# Fitting a nanobody to a pyrophosphokinase

A helix-borne phenylalanine, surrounded by leucines and loop prolines, marked this site on 2-amino-4-hydroxy-6-hydroxymethyldihydropteridine pyrophosphokinase from an unclassified Candidatus Omnitrophota bacterium. Every structure and binding outcome here was computed, not measured.

Target: MPVCYLGIGSNLGKREKNIKEAIKRINALEETKVIAASGLIETEPIGGPAGQPLFLNGALKIKTKLNAAELLKRLKKIEQELGRVKAARFAARVIDLDILFYGNKIIKRKNLKVPHPRVFMREFVLRPLSELL

Starting nanobody: QVQLVESGGGLVQAGGSLRLSCAASGYDISYAFVGWFRQAPGKEREGVAAMLAAGGYTLYADSVKGRFTISRDKGKNTVYLQMDSLKPEDTATYYCAAIFFYSKDSAELQWGQGTQVTVSS

Computed backbone of the complex, before any changes:
């Protein structure tokens, strides 16, 4: 079971509750176990009007037998399920989930890039991740 | 024991150029995910450029696109940041960071100690 690192964030609703619920659902995935979660840091949204909610960002360490493409599919389903509970809106996601690393693999597909390109562009990704490395 | 050592900082006039180096020891940096960050006084550390190992992607912050170039020298186990057309707002301490993967279960994040870049008007 490769060790994978995920990014997790929320900027809508009860952000900590959303993150905890997402972790619970990830841990319930077939052949998957959440090993550790980082602390959360609060960051400003990139762009947009004043008064937008701040993000809570963190990282997860998991083990899984799911391959990277299937893992991504399951993470996107979790995002939609948590966001779709309040689906009257066109706006921001309740939860964001990204694959940062999938073991030591390098994957370059149109919709799946691992290591995630933004890891070294955004300190709010790298700092929580560093707690788990 | 992996270590990263930055060098090449200094004082330069606006419009000038510098090349920063990040020399790695204890690991072949070709197999690492490497990035440059900078931090100006009173500001948060921000990403500048990143390079995925071995034929991977390069990424740049919008503020430096077209002026900065990240590259590597395989033989010297070193990653470079070429900084051209420097501006006073580029003044910062620049840090190299790398994530090394030893196995499917083992990775390590290392930072250099930083090198100062000062761009005078």
């Amino acid at each position: 079971m490769p060790v994978c690192y995920l990014g997790i964030g929320s900027n809508l609703g009860k952000r900590e509750k959303n993150i905890k619920e997402a972790i619970k659902r990830i841990n319930a995935l077939e052949e998957t176990k959440v090993i550790a979660a980082s602390g959360l840091i609060e960051t400003e949204p990139i762009g947009g009007p004043a008064g937008q909610p701040l993000f809570l960002n963190g990282a997860l360490k998991i083990k899984t037998k799911l391959n990277a493409a299937e893992l991504l599919k399951r993470l996107k389903k979790i995002e939609q399920e948590l966001g779709r509970v309040k689906a009257a809106r066109f706006a921001a996601r309740v939860i964001d989930l990204d694959i940062l690393f999938y073991g030591n693999k390098i994957i370059k597909r149109k919709n799946l890039k691992v290591p995630h390109p933004r890891v070294f562009m955004r300190e709010f990704v790298l700092r929580p991740l560093s707690e788990l490395l | 024991q992996v270590q990263l050592v930055e060098s090449g900082g200094g004082l330069v006039q606006a419009g000038g150029s510098l090349r920063l180096s990040c020399a790695a020891s204890g690991y072949d940096i070709s197999y690492a995910f490497v990035g440059w960050f900078r931090q100006a006084p009173g500001k948060e550390r921000e990403g500048v450029a990143a390079m995925l190992a071995a034929g991977g992607y390069t990424l740049y912050a919008d503020s430096v696109k077209g002026r900065f170039t990240i590259s590597r020298d395989k033989g010297k186990n070193t990653v470079y940041l070429q900084m051209d057309s420097l501006k006073p707002e580029d003044t910062a301490t620049y840090y190299c960071a790398a994530i090394f993967f030893y196995s499917k279960d083992s990775a390590e994040l290392q930072w250099g100690q930083g090198t100062q870049v000062t761009v005078s008007s």

Numbering runs sequentially along each chain, without an antibody scheme. All mutations were in the nanobody, and each variant was built on and compared with the incumbent, the best design so far.

## Variant 1

In CDR3, aspartate 105, against target Val3, was changed to tryptophan, and leucine 109, against target Leu126 and Ser130, to valine. The variant was predicted to bind far less strongly. No reliable complex emerged, leaving added bulk and shortened reach both suspect.

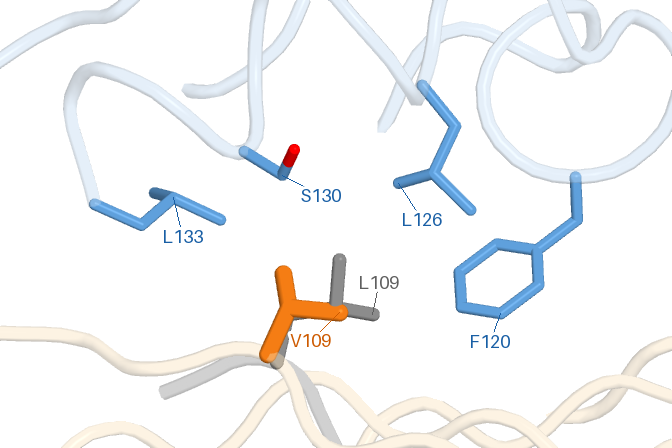
Leucine 109 to valine near target Leu126 and Ser130, with the old side chain gray, the new orange and target residues blue. Only one of the repeated predictions is pictured each time, with dashes for its possible hydrogen bonds; the text goes by what most predictions agree on, which may be fewer bonds.

## Variant 2

Glycine 35 (CDR1), which grazed target Phe120, was changed to tyrosine, and isoleucine 99 (CDR3), against target Phe101 and Phe120, to phenylalanine. Predicted binding deteriorated. The binding mode became uncertain, perhaps because the new rings crowded the interface.

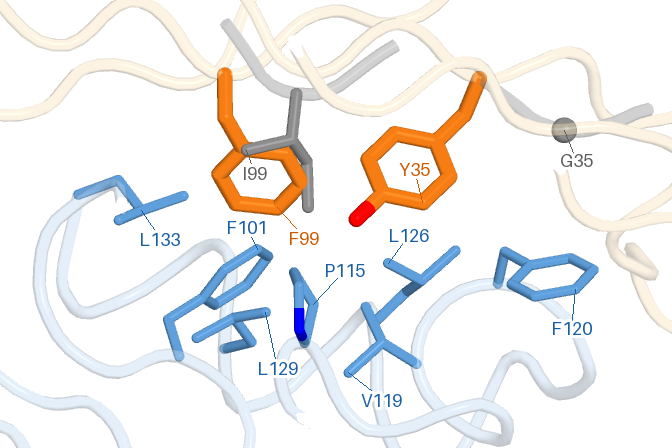
Isoleucine 99 to phenylalanine and glycine 35 to tyrosine near target Phe101 and Phe120.

## Variant 3

Phenylalanine 101 (CDR3), against the target's own Phe101 and Asn104, was changed to asparagine, and leucine 109 again to valine. The result was a steep decline in predicted binding. No dependable model formed, possibly because both mutations removed nonpolar surface.

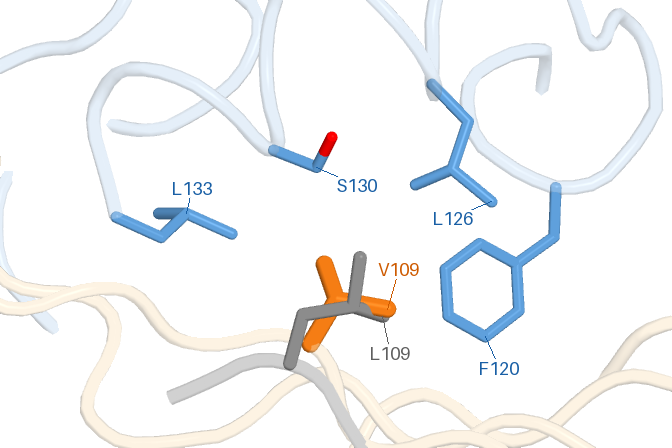
Leucine 109 to valine, overlaid on the earlier pose near target Leu126 and Ser130.

## Variant 4

Tyrosine 57 (CDR2), against target Lys108, was changed to arginine, and isoleucine 99, against the target phenylalanines, to alanine. This variant was expected to bind much more weakly. Its placement was unresolved, but charge repulsion or a cavity could have contributed.

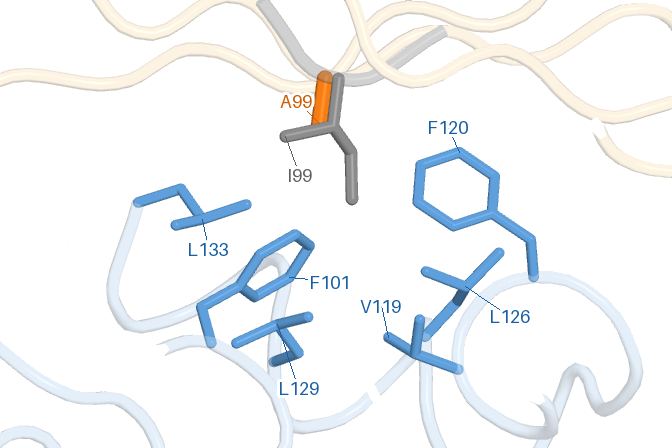
Isoleucine 99 to alanine near target Phe101 and Phe120.

## Variant 5

Phenylalanine 33 (CDR1), against target Phe101 and Pro115, was changed to tryptophan. Predicted binding persisted about unchanged. The indole kept Pro115 and exchanged Phe101 for Phe120, apparently an even trade. Gains elsewhere, including nanobody Leu52 against target Ile106, brought no net benefit.

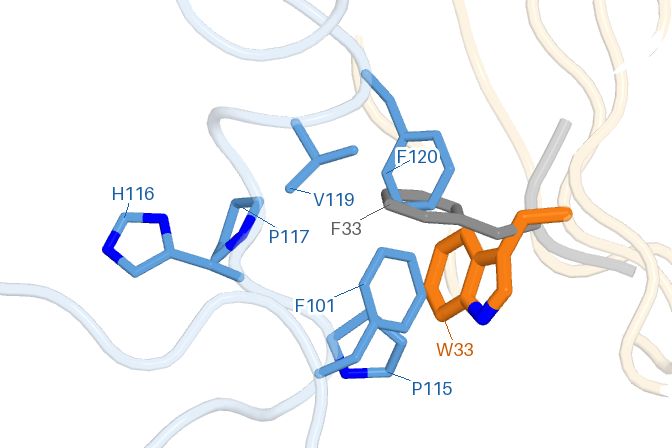
Phenylalanine 33 to tryptophan near target Phe101, Pro115 and Phe120.

## Variant 6

Phenylalanine 101, against target Phe101 and Asn104, was changed to glycine. A large fall in predicted binding followed. No convincing complex remained, suggesting that this side chain supplied important packing or steadied CDR3.

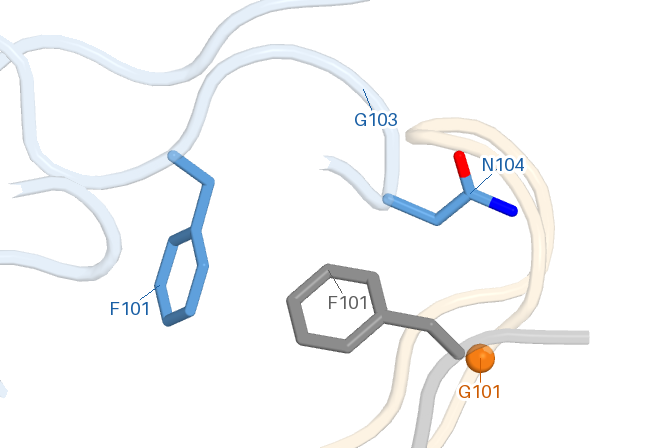
Phenylalanine 101 to glycine, overlaid on the earlier pose near target Phe101 and Asn104.

## Variant 7

Phenylalanine 101 was changed to aspartate, and aspartate 105, against target Val3, to histidine. The modelled variant bound far less strongly, with no trustworthy orientation. Burying a carboxylate beside target Phe101 would probably be costly, although the histidine's effect was not separated.

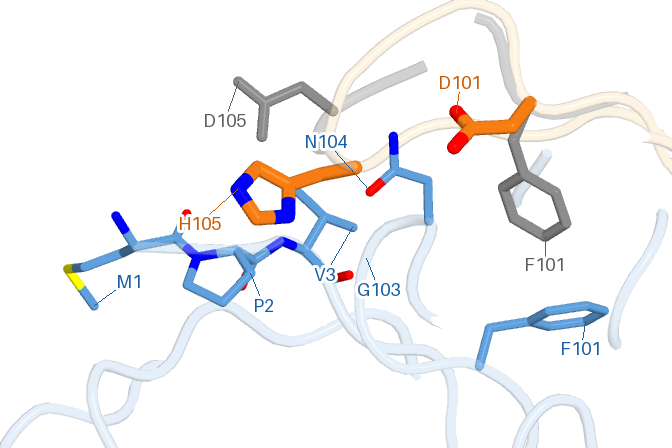
Phenylalanine 101 to aspartate and aspartate 105 to histidine, overlaid on the earlier pose near target Val3 and Phe101.

## Variant 8

Phenylalanine 33, against target Phe101 and Pro115, was changed to glycine, and aspartate 105, against target Val3, to serine. Computed binding held roughly steady. Serine retained Val3, while glycine only brushed target Phe120. Nanobody Phe37 and Ala50 reached target Arg122 and Met121, respectively, perhaps compensating for the missing ring.

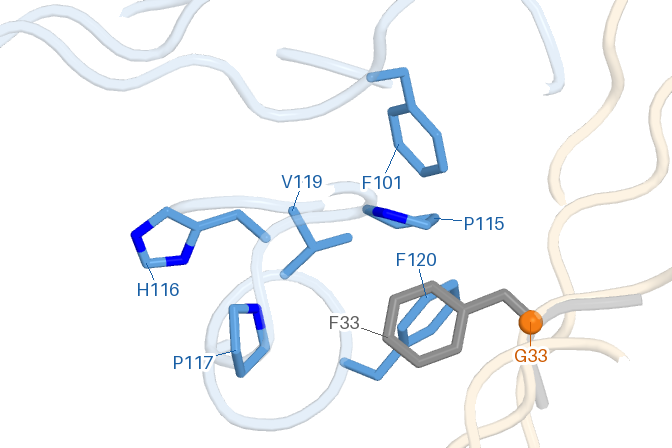
Phenylalanine 33 to glycine near target Phe101, Pro115 and Phe120.

## Variant 9

Alanine 107 (CDR3), in faint contact with target Leu133, was changed to leucine. The result was an improvement in predicted binding, and this variant became the incumbent. Leucine packed against target Tyr5, Phe101 and Leu133. Filling this hydrophobic patch apparently outweighed the loss of nanobody Leu109's contact with target Ser130.

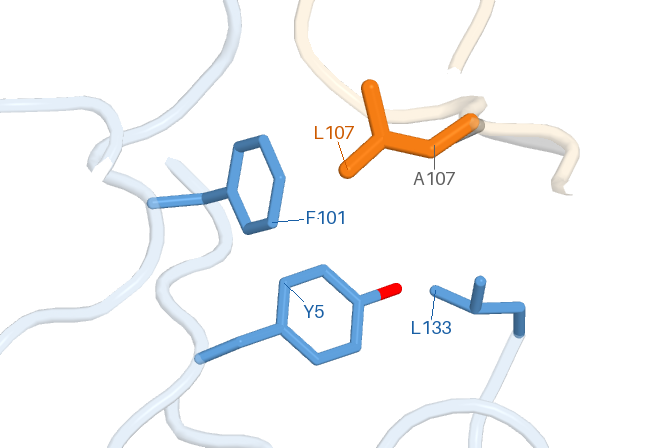
Alanine 107 to leucine near target Tyr5, Phe101 and Leu133.

## Variant 10

Isoleucine 99, against target Phe101 and Phe120, was changed to tyrosine, and leucine 107, against target Tyr5, Phe101 and Leu133, to phenylalanine. The variant was predicted to bind much less strongly. No credible arrangement was found; rigid rings may have fitted poorly where branched chains had sat.

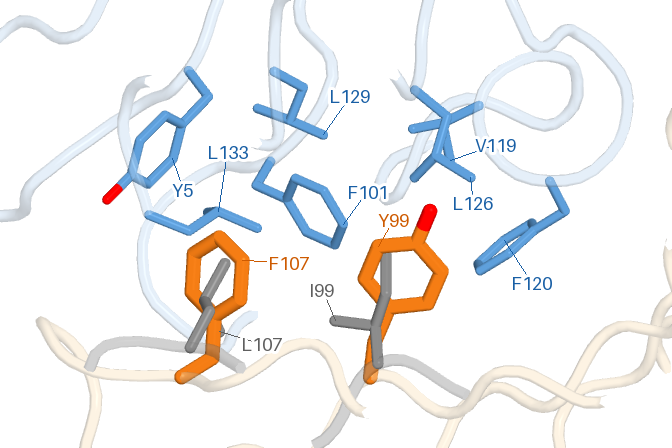
Isoleucine 99 to tyrosine and leucine 107 to phenylalanine near target Tyr5, Phe101 and Phe120.

## Variant 11

Phenylalanine 101, against target Phe101 and Asn104, was changed to leucine, and lysine 104 (CDR3), which had no lasting contact, to glutamate. Predicted binding improved greatly, and both mutations entered the incumbent.

Leucine kept the old partners and added target Ile106 and Pro115, suggesting a closer nonpolar fit. Glu104 formed a backbone-to-backbone hydrogen bond with target Val3, which does not itself require an acidic side chain. Nanobody Gly55 also gained a backbone hydrogen bond to target Lys108. Neither mutation could be credited alone.

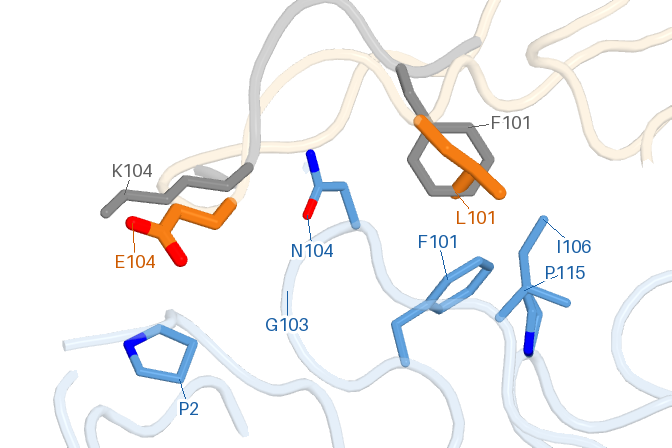
Phenylalanine 101 to leucine and lysine 104 to glutamate near target Pro2, Phe101, Ile106 and Pro115.

## Variant 12

Tyrosine 57, now against target Lys108 and Pro117 and hydrogen-bonded to the Pro115 backbone, was changed to arginine. Serine 103 (CDR3), skimming target Gly103 and Asn104, was changed to tyrosine. Together they brought a sharp decline in predicted binding. Arginine found no stable partner, the new tyrosine merely grazed Asn104, and the backbone bond to target Val3 disappeared, suggesting that both loops were disturbed.

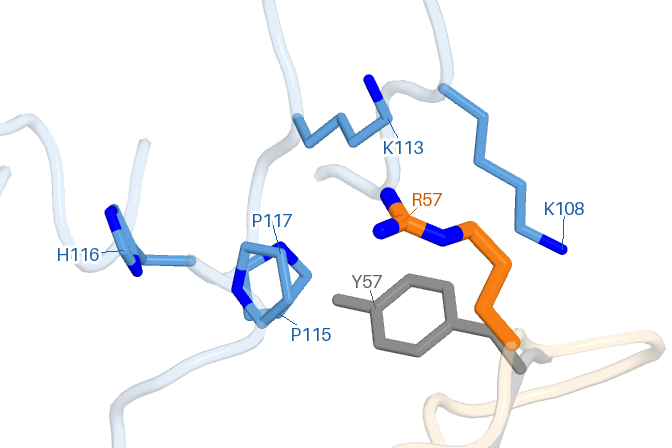
Tyrosine 57 to arginine near target Lys108, Pro115 and Pro117.

## Variant 13

In CDR3, tyrosine 102, whose backbone hydrogen-bonded to target Asn104, was changed to serine, and leucine 109, now against target Phe120, Ser130 and Leu133, to methionine. This variant was expected to bind far more weakly. Serine disengaged, methionine settled against target Leu126 and Leu133, and nanobody Arg45 lost its salt bridge to target Glu123. Such scattered losses suggested a shifted interface.

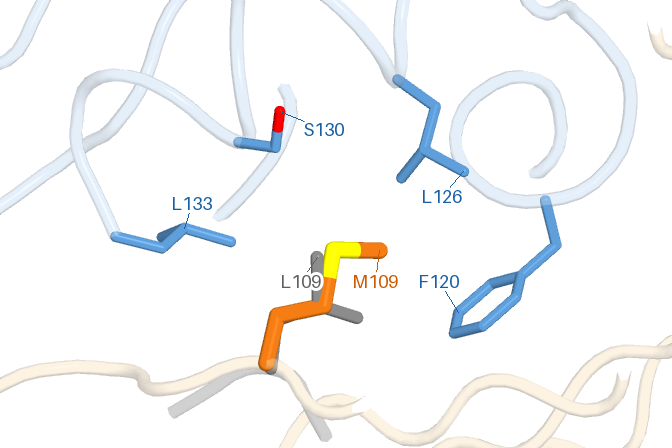
Leucine 109 to methionine near target Phe120, Leu126 and Leu133.

## Variant 14

Phenylalanine 33, now against target Pro115, Pro117 and Val119, was changed to asparagine, and tyrosine 57, along the same target loop, to threonine. Modelled binding deteriorated severely. Asparagine contacted target Pro115 and Phe120, but threonine scarcely reached Lys108, and nanobody Ala50 and Leu52 lost packing. CDR2 had probably loosened.

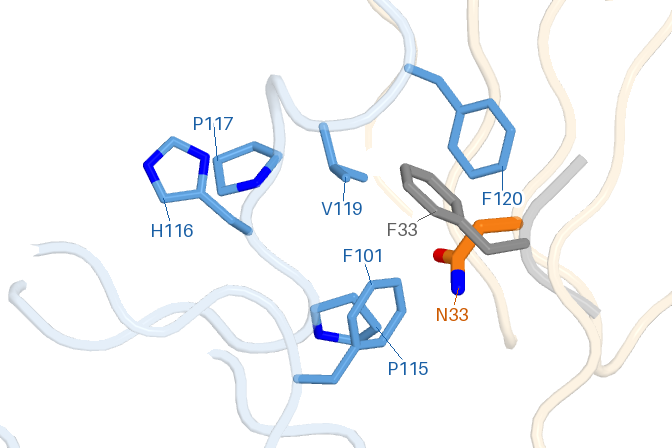
Phenylalanine 33 to asparagine near target Pro115, Val119 and Phe120.

## Variant 15

Tyrosine 57, with its contacts to target Lys108, Pro115 and Pro117, was changed to lysine. A decline in predicted binding followed. Lysine made no steady contact, and nanobody Gly55 lost its bond to target Lys108. This single mutation suggested that tyrosine's ring and hydrogen bond anchored CDR2, consistent with every earlier replacement there.

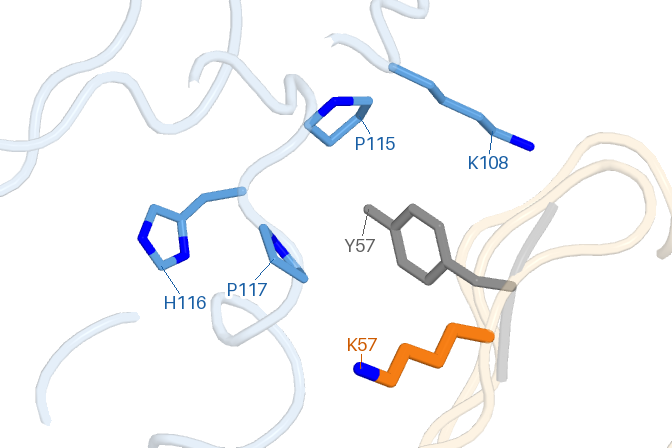
Tyrosine 57 to lysine near target Lys108, Pro115 and Pro117.

## Variant 16

Leucine 101, against target Phe101, Asn104, Ile106 and Pro115, was changed to tyrosine, and leucine 107, against target Tyr5, Phe101 and Leu133, to isoleucine. The computed variant bound far less strongly. Isoleucine kept its partners, but tyrosine lost Ile106 and Pro115, and the backbone bonds to target Val3 and Lys108 vanished. The ring was the likelier cause, though not tested alone.

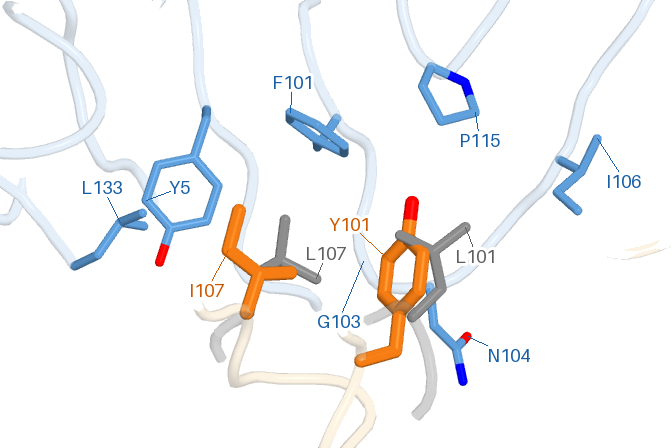
Leucine 101 to tyrosine and leucine 107 to isoleucine near target Tyr5, Phe101, Ile106 and Pro115.

## Variant 17

Phenylalanine 33, against target Pro115, Pro117 and Val119, was changed to leucine, as was tyrosine 102, backbone-bonded to target Asn104. Predicted binding improved, and both mutations were kept. Leu33 packed against target Val119 and Phe120, and nanobody Ala97 also reached Phe120, while Leu102 gave up the hydrogen bond and only brushed Asn104. Closer packing around Phe120 may explain the gain, but the mutations were not separated.

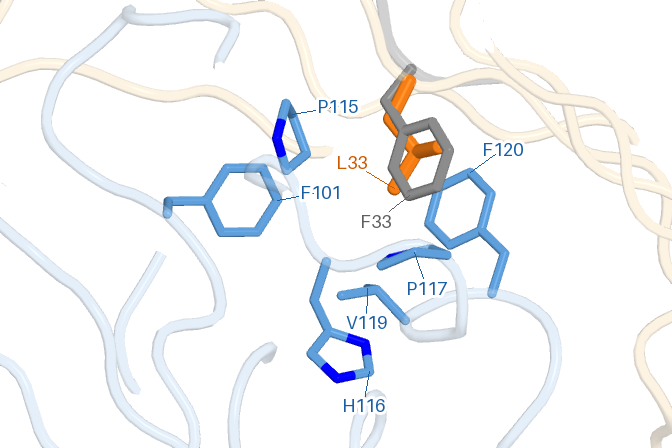
Phenylalanine 33 to leucine near target Val119 and Phe120.

## The resulting design

Variant 17 was the best overall, carrying new leucines at 33, 101, 102 and 107 and glutamate at 104. Its interface was confidently modelled, and its predicted binding far exceeded the starting design's.

Final nanobody: QVQLVESGGGLVQAGGSLRLSCAASGYDISYALVGWFRQAPGKEREGVAAMLAAGGYTLYADSVKGRFTISRDKGKNTVYLQMDSLKPEDTATYYCAAIFLLSEDSLELQWGQGTQVTVSS

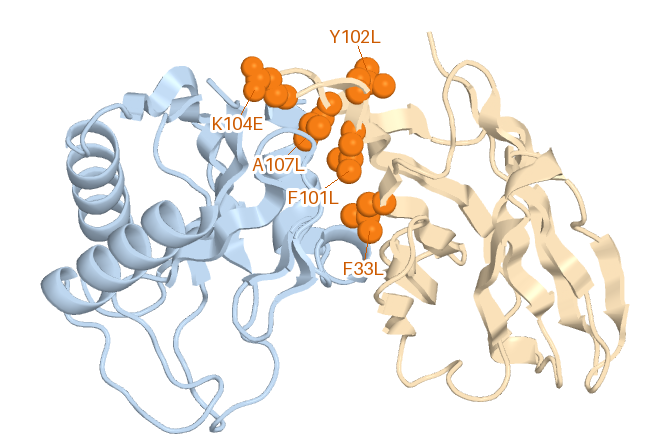
The final complex, with the target pale blue, the nanobody pale orange and side chains differing from the start as orange spheres.

## What the target wanted

The predictions favored branched aliphatic side chains against the target's aromatic residues: leucine 107 at Tyr5, Phe101 and Leu133, leucine 101 between Phe101, Ile106 and Pro115, and isoleucine 99 and leucine 109 at Phe120. Nanobody Phe37 and Trp111 covered target Leu126, and position 33 tolerated varied sizes.

At the rim, the predictions favored tyrosine 57 against the target's proline loop. The best model also held nanobody Arg45 against target Glu123, and backbone hydrogen bonds from nanobody Gly55 and Glu104 to target Lys108 and Val3.

The clearest changes to avoid were glycine at 101 and lysine at 57. Paired mutations also argued, less directly, against polar residues at 101, rings or alanine at 99, and replacing tyrosine 57 or leucine 109.